The binder covers a patch of the bacterial Tse2 ADP-ribosyltransferase toxin domain-containing protein where strands meet their neighbouring loops. Aromatic and aliphatic side chains share this surface with several acidic ones. The binder is a 78-residue minibinder that lays its third and fourth helices across the patch.

Target sequence: MPKTTSELFRRGNASGPRMDQVRIGKDIDVYRINGIEWVAARSGGVSTFSVQGPGRNWWSLPAGSDYPDDLAILNDHGNHFNWEPNVDMTLADFLFLLANIEKDFRKVS

Starting binder: QRVFAKFPPELRARFEAQYASLNPAGQRRFLRFLEALAELYQRLRAEGNPEADDIAAQLASVFAKREQRRQRREEQQQ

The predicted pose of the binder on its target:
């Protein structure tokens, strides 16, 4: 089980970090085969940052948190850490994996 | 891997490269993904259904974009 190497932050709402807020065509590439939507691996994902930003509704995932091998966390620039599919998977599977990670975030502002 | 041969030759090198870049868990999931698509692809080909060509074209496009993104990220890290 891979582990996060630093604390990661995401701004969401009062209820959670909104890991389900994934913009198709902006955040991820989705393609359709036989009526099923698939997310292209390593095409983008859900943003987290290694520093907390200003304002309310910041959520934190502790360093050393477990995450499944099905996801990759990529530091693609500066303090930006993107949560992406490690391999192509259905959109439903990707959102399910992110929803499970959401449970480990804690509100910090 | 035997599943790669079930697709057009132009995709096989991309599949081999992707496979080699993954850890064992990722390799297992990648092969499962390809096995599911290969079954559909071959069935559509056998039926003469042109959607088989659409699947191959989409996969080619997806993997081409993935390679471009990998190259840009590597350039940014250097």

None of these binders has been made or assayed, and every structure and binding outcome is a computed prediction. Each variant is built on, and compared with, the best design so far, called the parent.

## Variant 1: L37Q and R66T

With L37Q and R66T together, predicted affinity is much lower. In the parent, Leu37 packs against the target's Ile33, while Arg66 hydrogen-bonds to the backbone of target Ala41 and forms a salt bridge with target Asp88. Glutamine makes a hydrophobic contact polar, and threonine lacks arginine's reach and charge. The variant has no reliable bound position, and either substitution could be responsible.

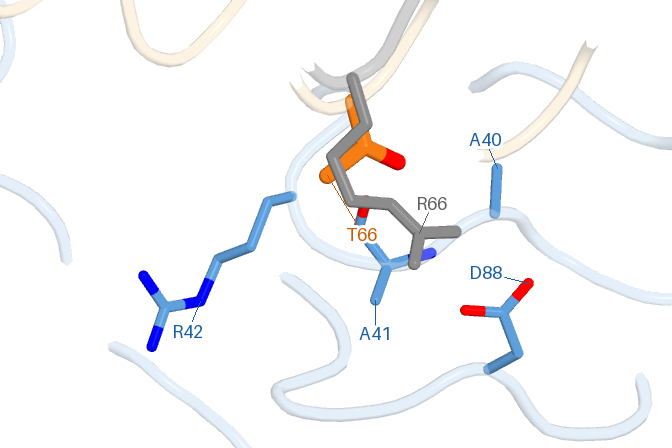
R66T laid onto the parent's pose, with the old side chain gray, the new one orange, and target Ala41, Arg42 and Asp88 blue. In every panel, a dashed line is a polar contact in that particular model; some don't hold up in repeat predictions, and the text doesn't count them.

## Variant 2: R29W and F33L

Combining R29W with F33L makes the modelled interaction far weaker. The parent's Arg29 pairs with target Asp70 and lies against target Val87, and its Phe33 packs against target Trp38 and Asp88. Tryptophan puts a bulky, uncharged ring beside an acidic loop, while leucine removes an aromatic face. No dependable complex emerges, and the two effects cannot be separated.

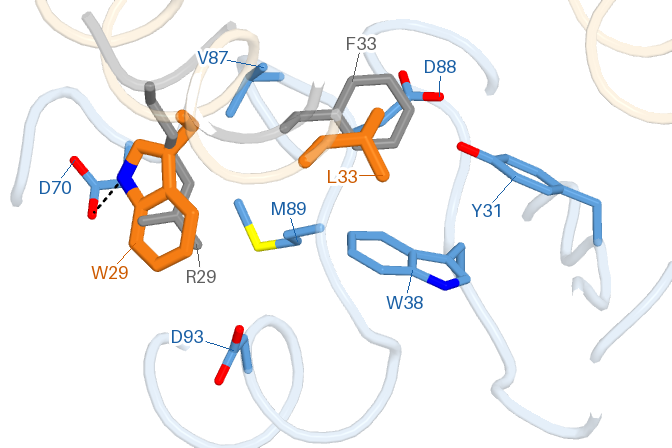
R29W and F33L, with target residues including Trp38, Asp70, Val87 and Asp88.

## Variant 3: K65N

K65N alone gives a much lower predicted affinity. The parent's Lys65 only grazes the target's Asp29, so its contacts do not explain why the variant's placement becomes so uncertain. Losing a positive charge near an aspartate may matter, as may asparagine's poorer fit to a helix.

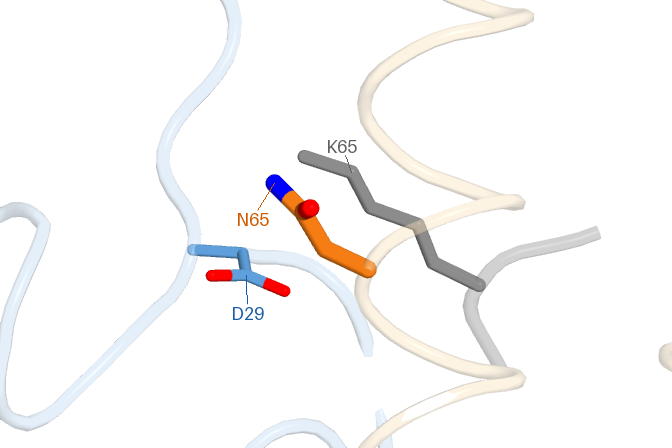
K65N and the target's Asp29.

## Variant 4: F33Y and Q58H

The modelled interaction gets much weaker when F33Y is paired with Q58H. Tyrosine adds a hydroxyl to the ring that sits against target Trp38, and a buried hydroxyl generally needs a partner. Histidine replaces a flexible glutamine that hydrogen-bonds to the backbone of target Arg32. Either could disturb the fit, but there is no trustworthy pose to inspect.

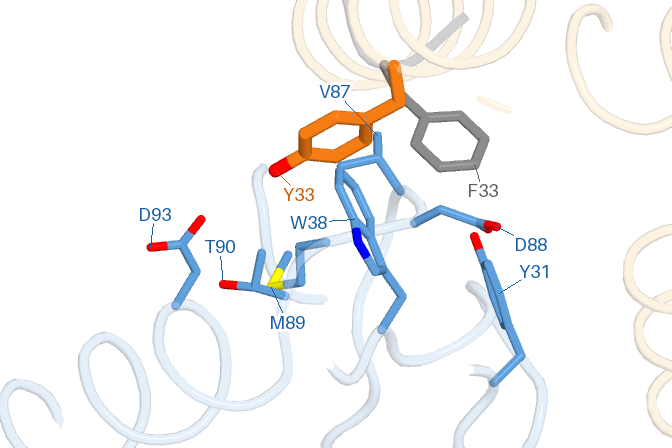
F33Y among target residues including Tyr31, Trp38 and Asp88.

## Variant 5: R73H

After R73H, predicted affinity is far lower. The parent's Arg73, on the fourth helix, forms a salt bridge with the target's Glu84. Histidine is shorter and mostly uncharged at neutral pH, so it probably cannot keep that pairing, and the binder no longer docks convincingly.

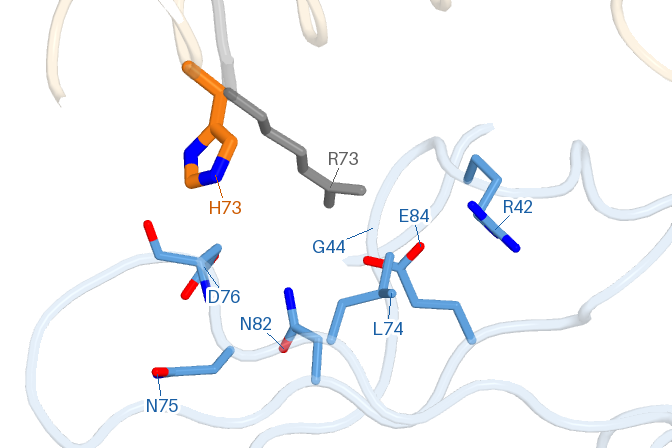
R73H with target residues including Arg42, Asp76 and Glu84.

## Variant 6: L40H

L40H greatly weakens the modelled interaction. The parent's Leu40 rests against the target's Asn34, and the histidine variant finds no clear binding position. Although its neighbour is polar, this site may suit an aliphatic side chain better than a rigid, polar ring.

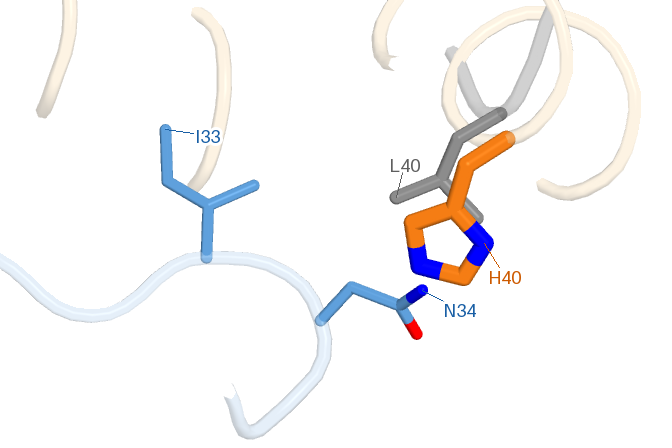
L40H beside the target's Ile33 and Asn34.

## Variant 7: A25G

With A25G, predicted affinity is much higher. The parent's Ala25, in the third helix, packs against the target's Asp69, whereas glycine hardly reaches it. Elsewhere, the binder's Gln58 loses its hydrogen bond to the backbone of target Arg32. These lost contacts do not account for a gain, though removing the methyl group might let the helix settle more comfortably by the acidic loop. This variant becomes the parent.

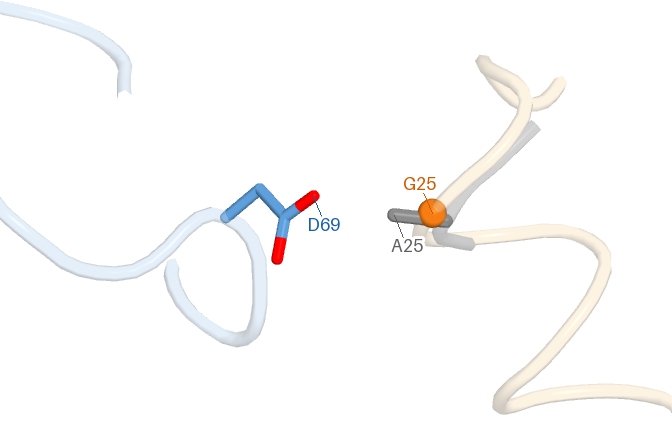
A25G next to the target's Asp69.

## Variant 8: F30W and Q77S

F30W and Q77S together leave the modelled interaction far weaker. The parent's Phe30 packs against target Val87, while its Gln77 has no consistent partner on the target. A larger ring crowding the valine is a reasonable guess, but the variant's pose is unresolved and a contribution from the serine cannot be excluded.

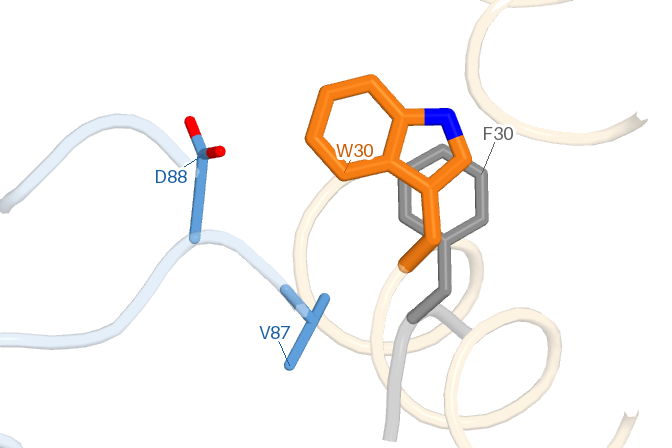
F30W with the target's Val87 and Asp88.

## Variant 9: F33W and R73K

Predicted affinity is much lower for the combination of F33W and R73K. Both look conservative, yet no credible complex forms in the model. Tryptophan needs more room than the parent's Phe33 against target Trp38 and Asp88. Lysine keeps the charge that pairs with target Glu84, but is shorter than arginine and lacks its broad hydrogen-bonding group. Either difference could be costly.

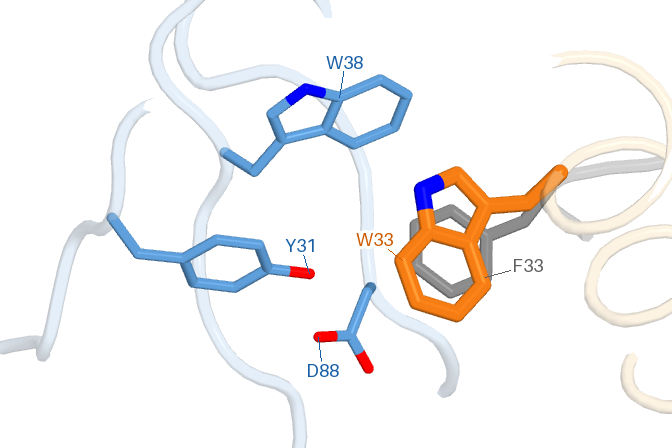
F33W laid onto the parent's pose, near target Tyr31, Trp38 and Asp88.

## Variant 10: R73H with Gly25

R73H, now made in the parent carrying Gly25, again makes the modelled interaction much weaker and leaves the pose in doubt. The same result in both backgrounds supports the inference that the binder depends on Arg73 pairing with target Glu84.

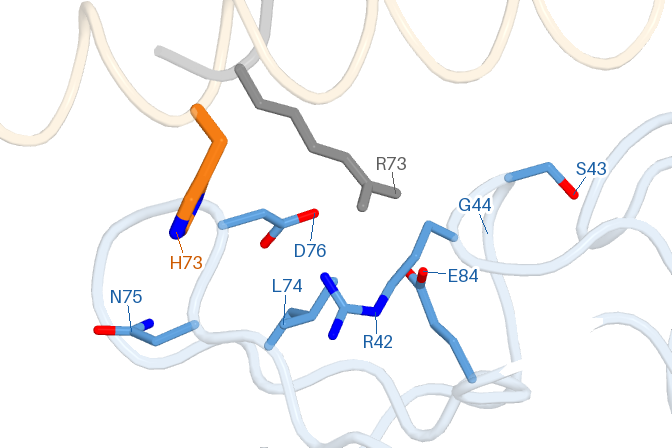
R73H among target residues including Arg42, Asn75, Asp76 and Glu84.

## Variant 11: L37Y

L37Y yields a far lower predicted affinity. The parent's Leu37 meets the target's Ile33 in a simple contact between aliphatic side chains. Tyrosine is longer, flatter and polar at its tip, and the variant cannot be placed reliably. Here position 37 changes alone, which suggests that shape or polarity matters at this site.

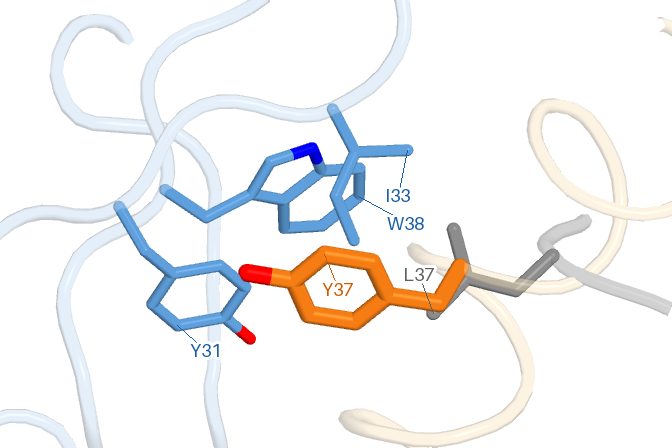
L37Y laid onto the parent's pose, with target Tyr31, Ile33 and Trp38.

## Variant 12: R66E

The modelled interaction is far weaker with R66E. The parent's Arg66 donates a hydrogen bond to the backbone of target Ala41 and pairs with target Asp88. Glutamate cannot donate that bond and would face the aspartate with a like charge, a plausible reason why no well-defined complex appears.

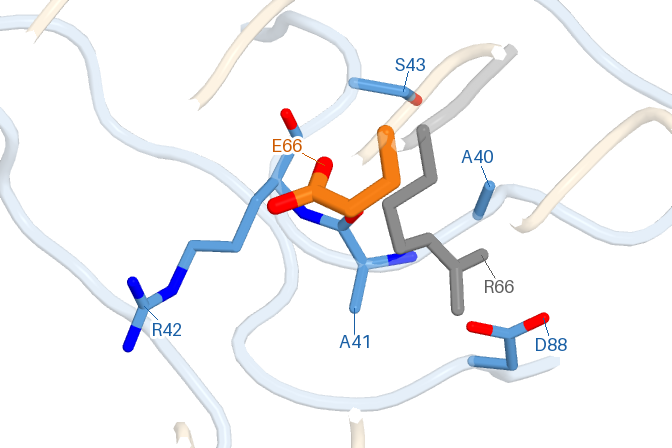
R66E near the target's Ala41, Arg42 and Asp88.

## Variant 13: R43H

R43H leaves predicted affinity essentially unchanged. Neither arginine nor histidine at this third-helix position keeps a steady contact with the target. The same exchange is costly at position 73, where the arginine has a partner, so its effect appears to depend on the surroundings. The parent keeps Arg43.

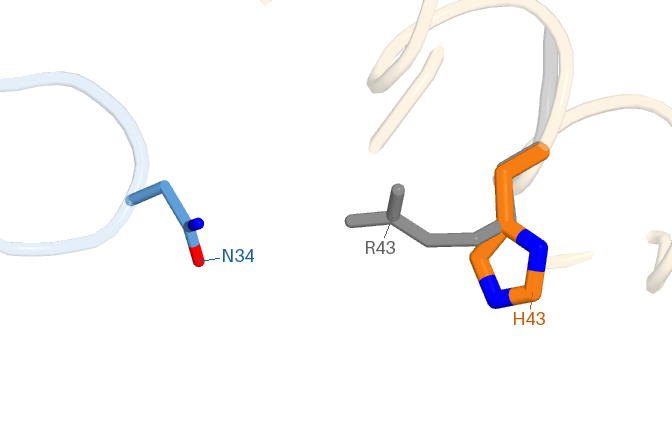
R43H and the target's Asn34.

## Variant 14: R29Q

R29Q makes the modelled interaction stronger. The parent's Arg29 forms a salt bridge with target Asp70 and packs against target Val87. Glutamine gives up the bridge but keeps the valine contact, and it hydrogen-bonds to the backbone and side chain of target Asp69 and to target Asn86. An amide can both donate and accept hydrogen bonds, which seems to suit these loops better than arginine's charge. Gln29 is carried forward.

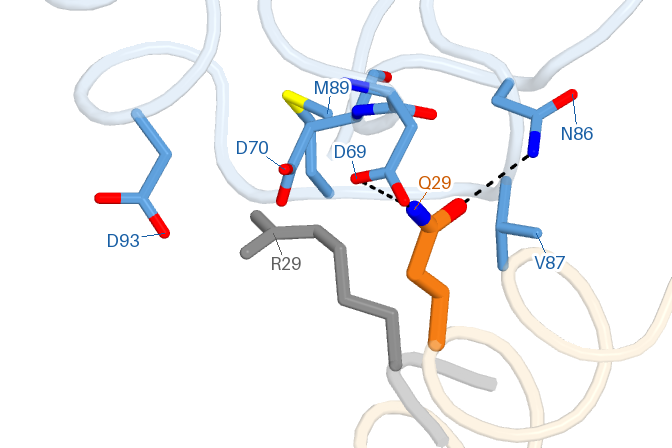
R29Q with target residues including Asp69, Asp70, Asn86 and Val87.

## Variant 15: L40V and R69T

When L40V and R69T are made together, predicted affinity is higher. The binder's Val40 packs against target Asn34 as leucine did. Its Arg69 had a salt bridge with target Asp29 and lay against target Ser43, whereas threonine just brushes target Arg42 and Ser43.

Farther along the fourth helix, the binder's Gln77 gains hydrogen bonds to the backbone of target Asn75 and Asp76. The smaller side chains may let that end of the helix approach the target, though neither can be credited separately. Both pass into the new parent.

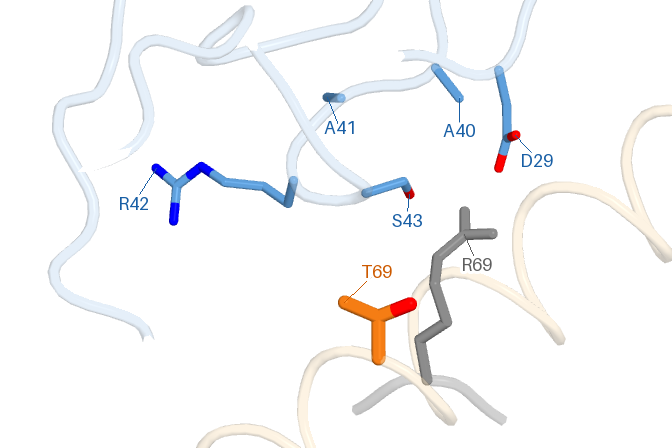
R69T with target residues including Asp29, Arg42 and Ser43.

## Variant 16: L22P

With L22P the modelled interaction gets much weaker. The parent's Leu22 sits in a loop and packs against the target's Val87. Proline shortens the hydrophobic side chain and constrains the backbone, and either effect could explain why the variant lacks a settled pose.

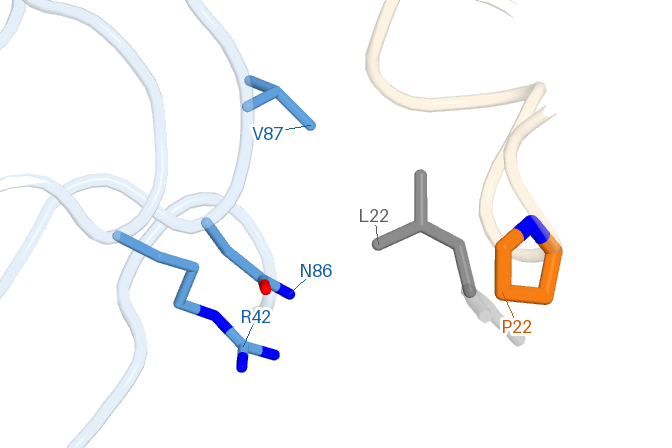
L22P near the target's Arg42, Asn86 and Val87.

## Variant 17: R66Y

For R66Y, predicted affinity is far lower. In this parent, Arg66 packs against target Ala41 and Arg42 while keeping its backbone hydrogen bond and its salt bridge to target Asp88. Tyrosine offers bulk without positive charge, and its docking is unreliable. As with glutamate, losing arginine's combination of reach, charge and hydrogen bonding is the likely cause.

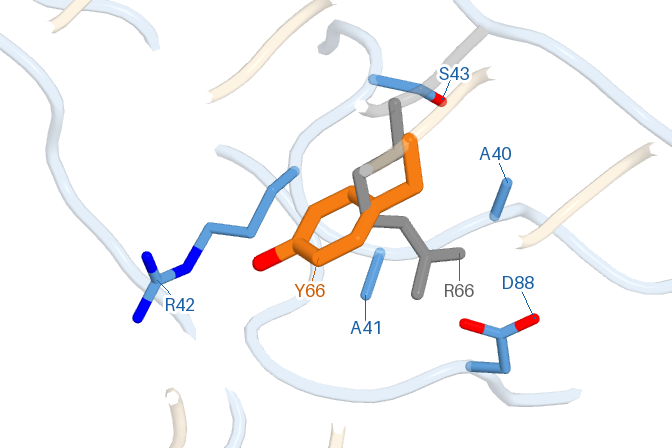
R66Y beside the target's Ala41, Arg42 and Asp88.

## Variant 18: L37A and R66P

L37A together with R66P makes the modelled interaction much weaker. The parent's Leu37 now packs against both Ile33 and Trp38 of the target, and alanine would probably leave a gap there. Proline removes the polar contacts of the binder's Arg66 and tends to break a helix. The model offers no firm pose, and the loss cannot be divided between them.

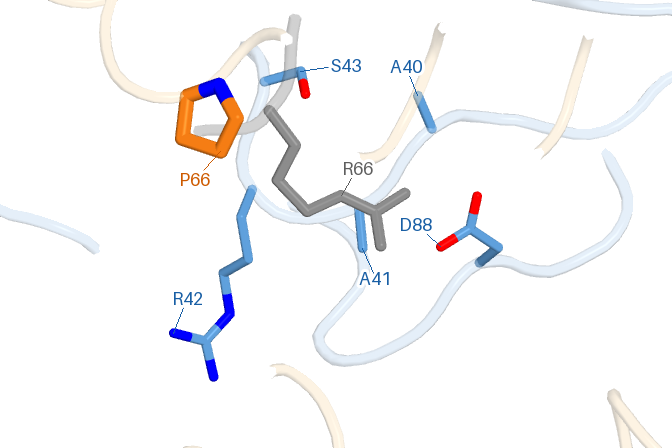
R66P laid onto the parent's pose, with target Ala41, Arg42 and Asp88.

## The resulting design

The best design overall is variant 15, which carries A25G, R29Q, L40V and R69T. Its predicted affinity is much higher than that of the starting binder, and its interface is modelled with confidence.

Final binder: QRVFAKFPPELRARFEAQYASLNPGGQRQFLRFLEALAEVYQRLRAEGNPEADDIAAQLASVFAKREQTRQRREEQQQ

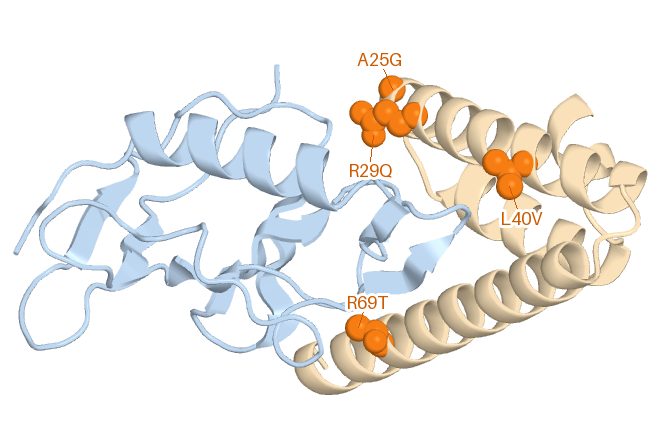
The whole final complex, with the target pale blue, the binder pale orange, and side chains that differ from the start as orange spheres.

## What this target asks of a binder

The predictions favor closely fitted hydrophobic side chains over the target's nonpolar residues. The binder's Leu22, Phe30 and Phe33 gather around target Val87, with Phe33 also meeting target Trp38. Its Leu37 covers target Ile33 and Trp38, Ile55 adds to the Ile33 contact, and Gln58 and Val62 lie against target Tyr31. The case for keeping the phenylalanines is less direct than for the leucines, since they are only ever changed alongside another residue.

On the fourth helix, the predictions favor long, positive side chains: Arg66 for target Asp88 and the Ala41 backbone, Arg73 for target Glu84, and Lys65, which in the final model forms a salt bridge with target Asp29. The binder's Gln77 extends this face by hydrogen-bonding to the backbone of target Asn75 and Asp76.

Not every acidic residue calls for a positive partner, however. Beside target Asp69 and Asp70, the models prefer glycine at binder position 25 and a neutral amide at 29. They also favor the smaller Val40 and Thr69, taken as a pair.

The substitutions the predictions most clearly disfavor are proline at binder position 22, polar rings at 37 and 40, and those that remove the positive charge at 65, 66 or 73.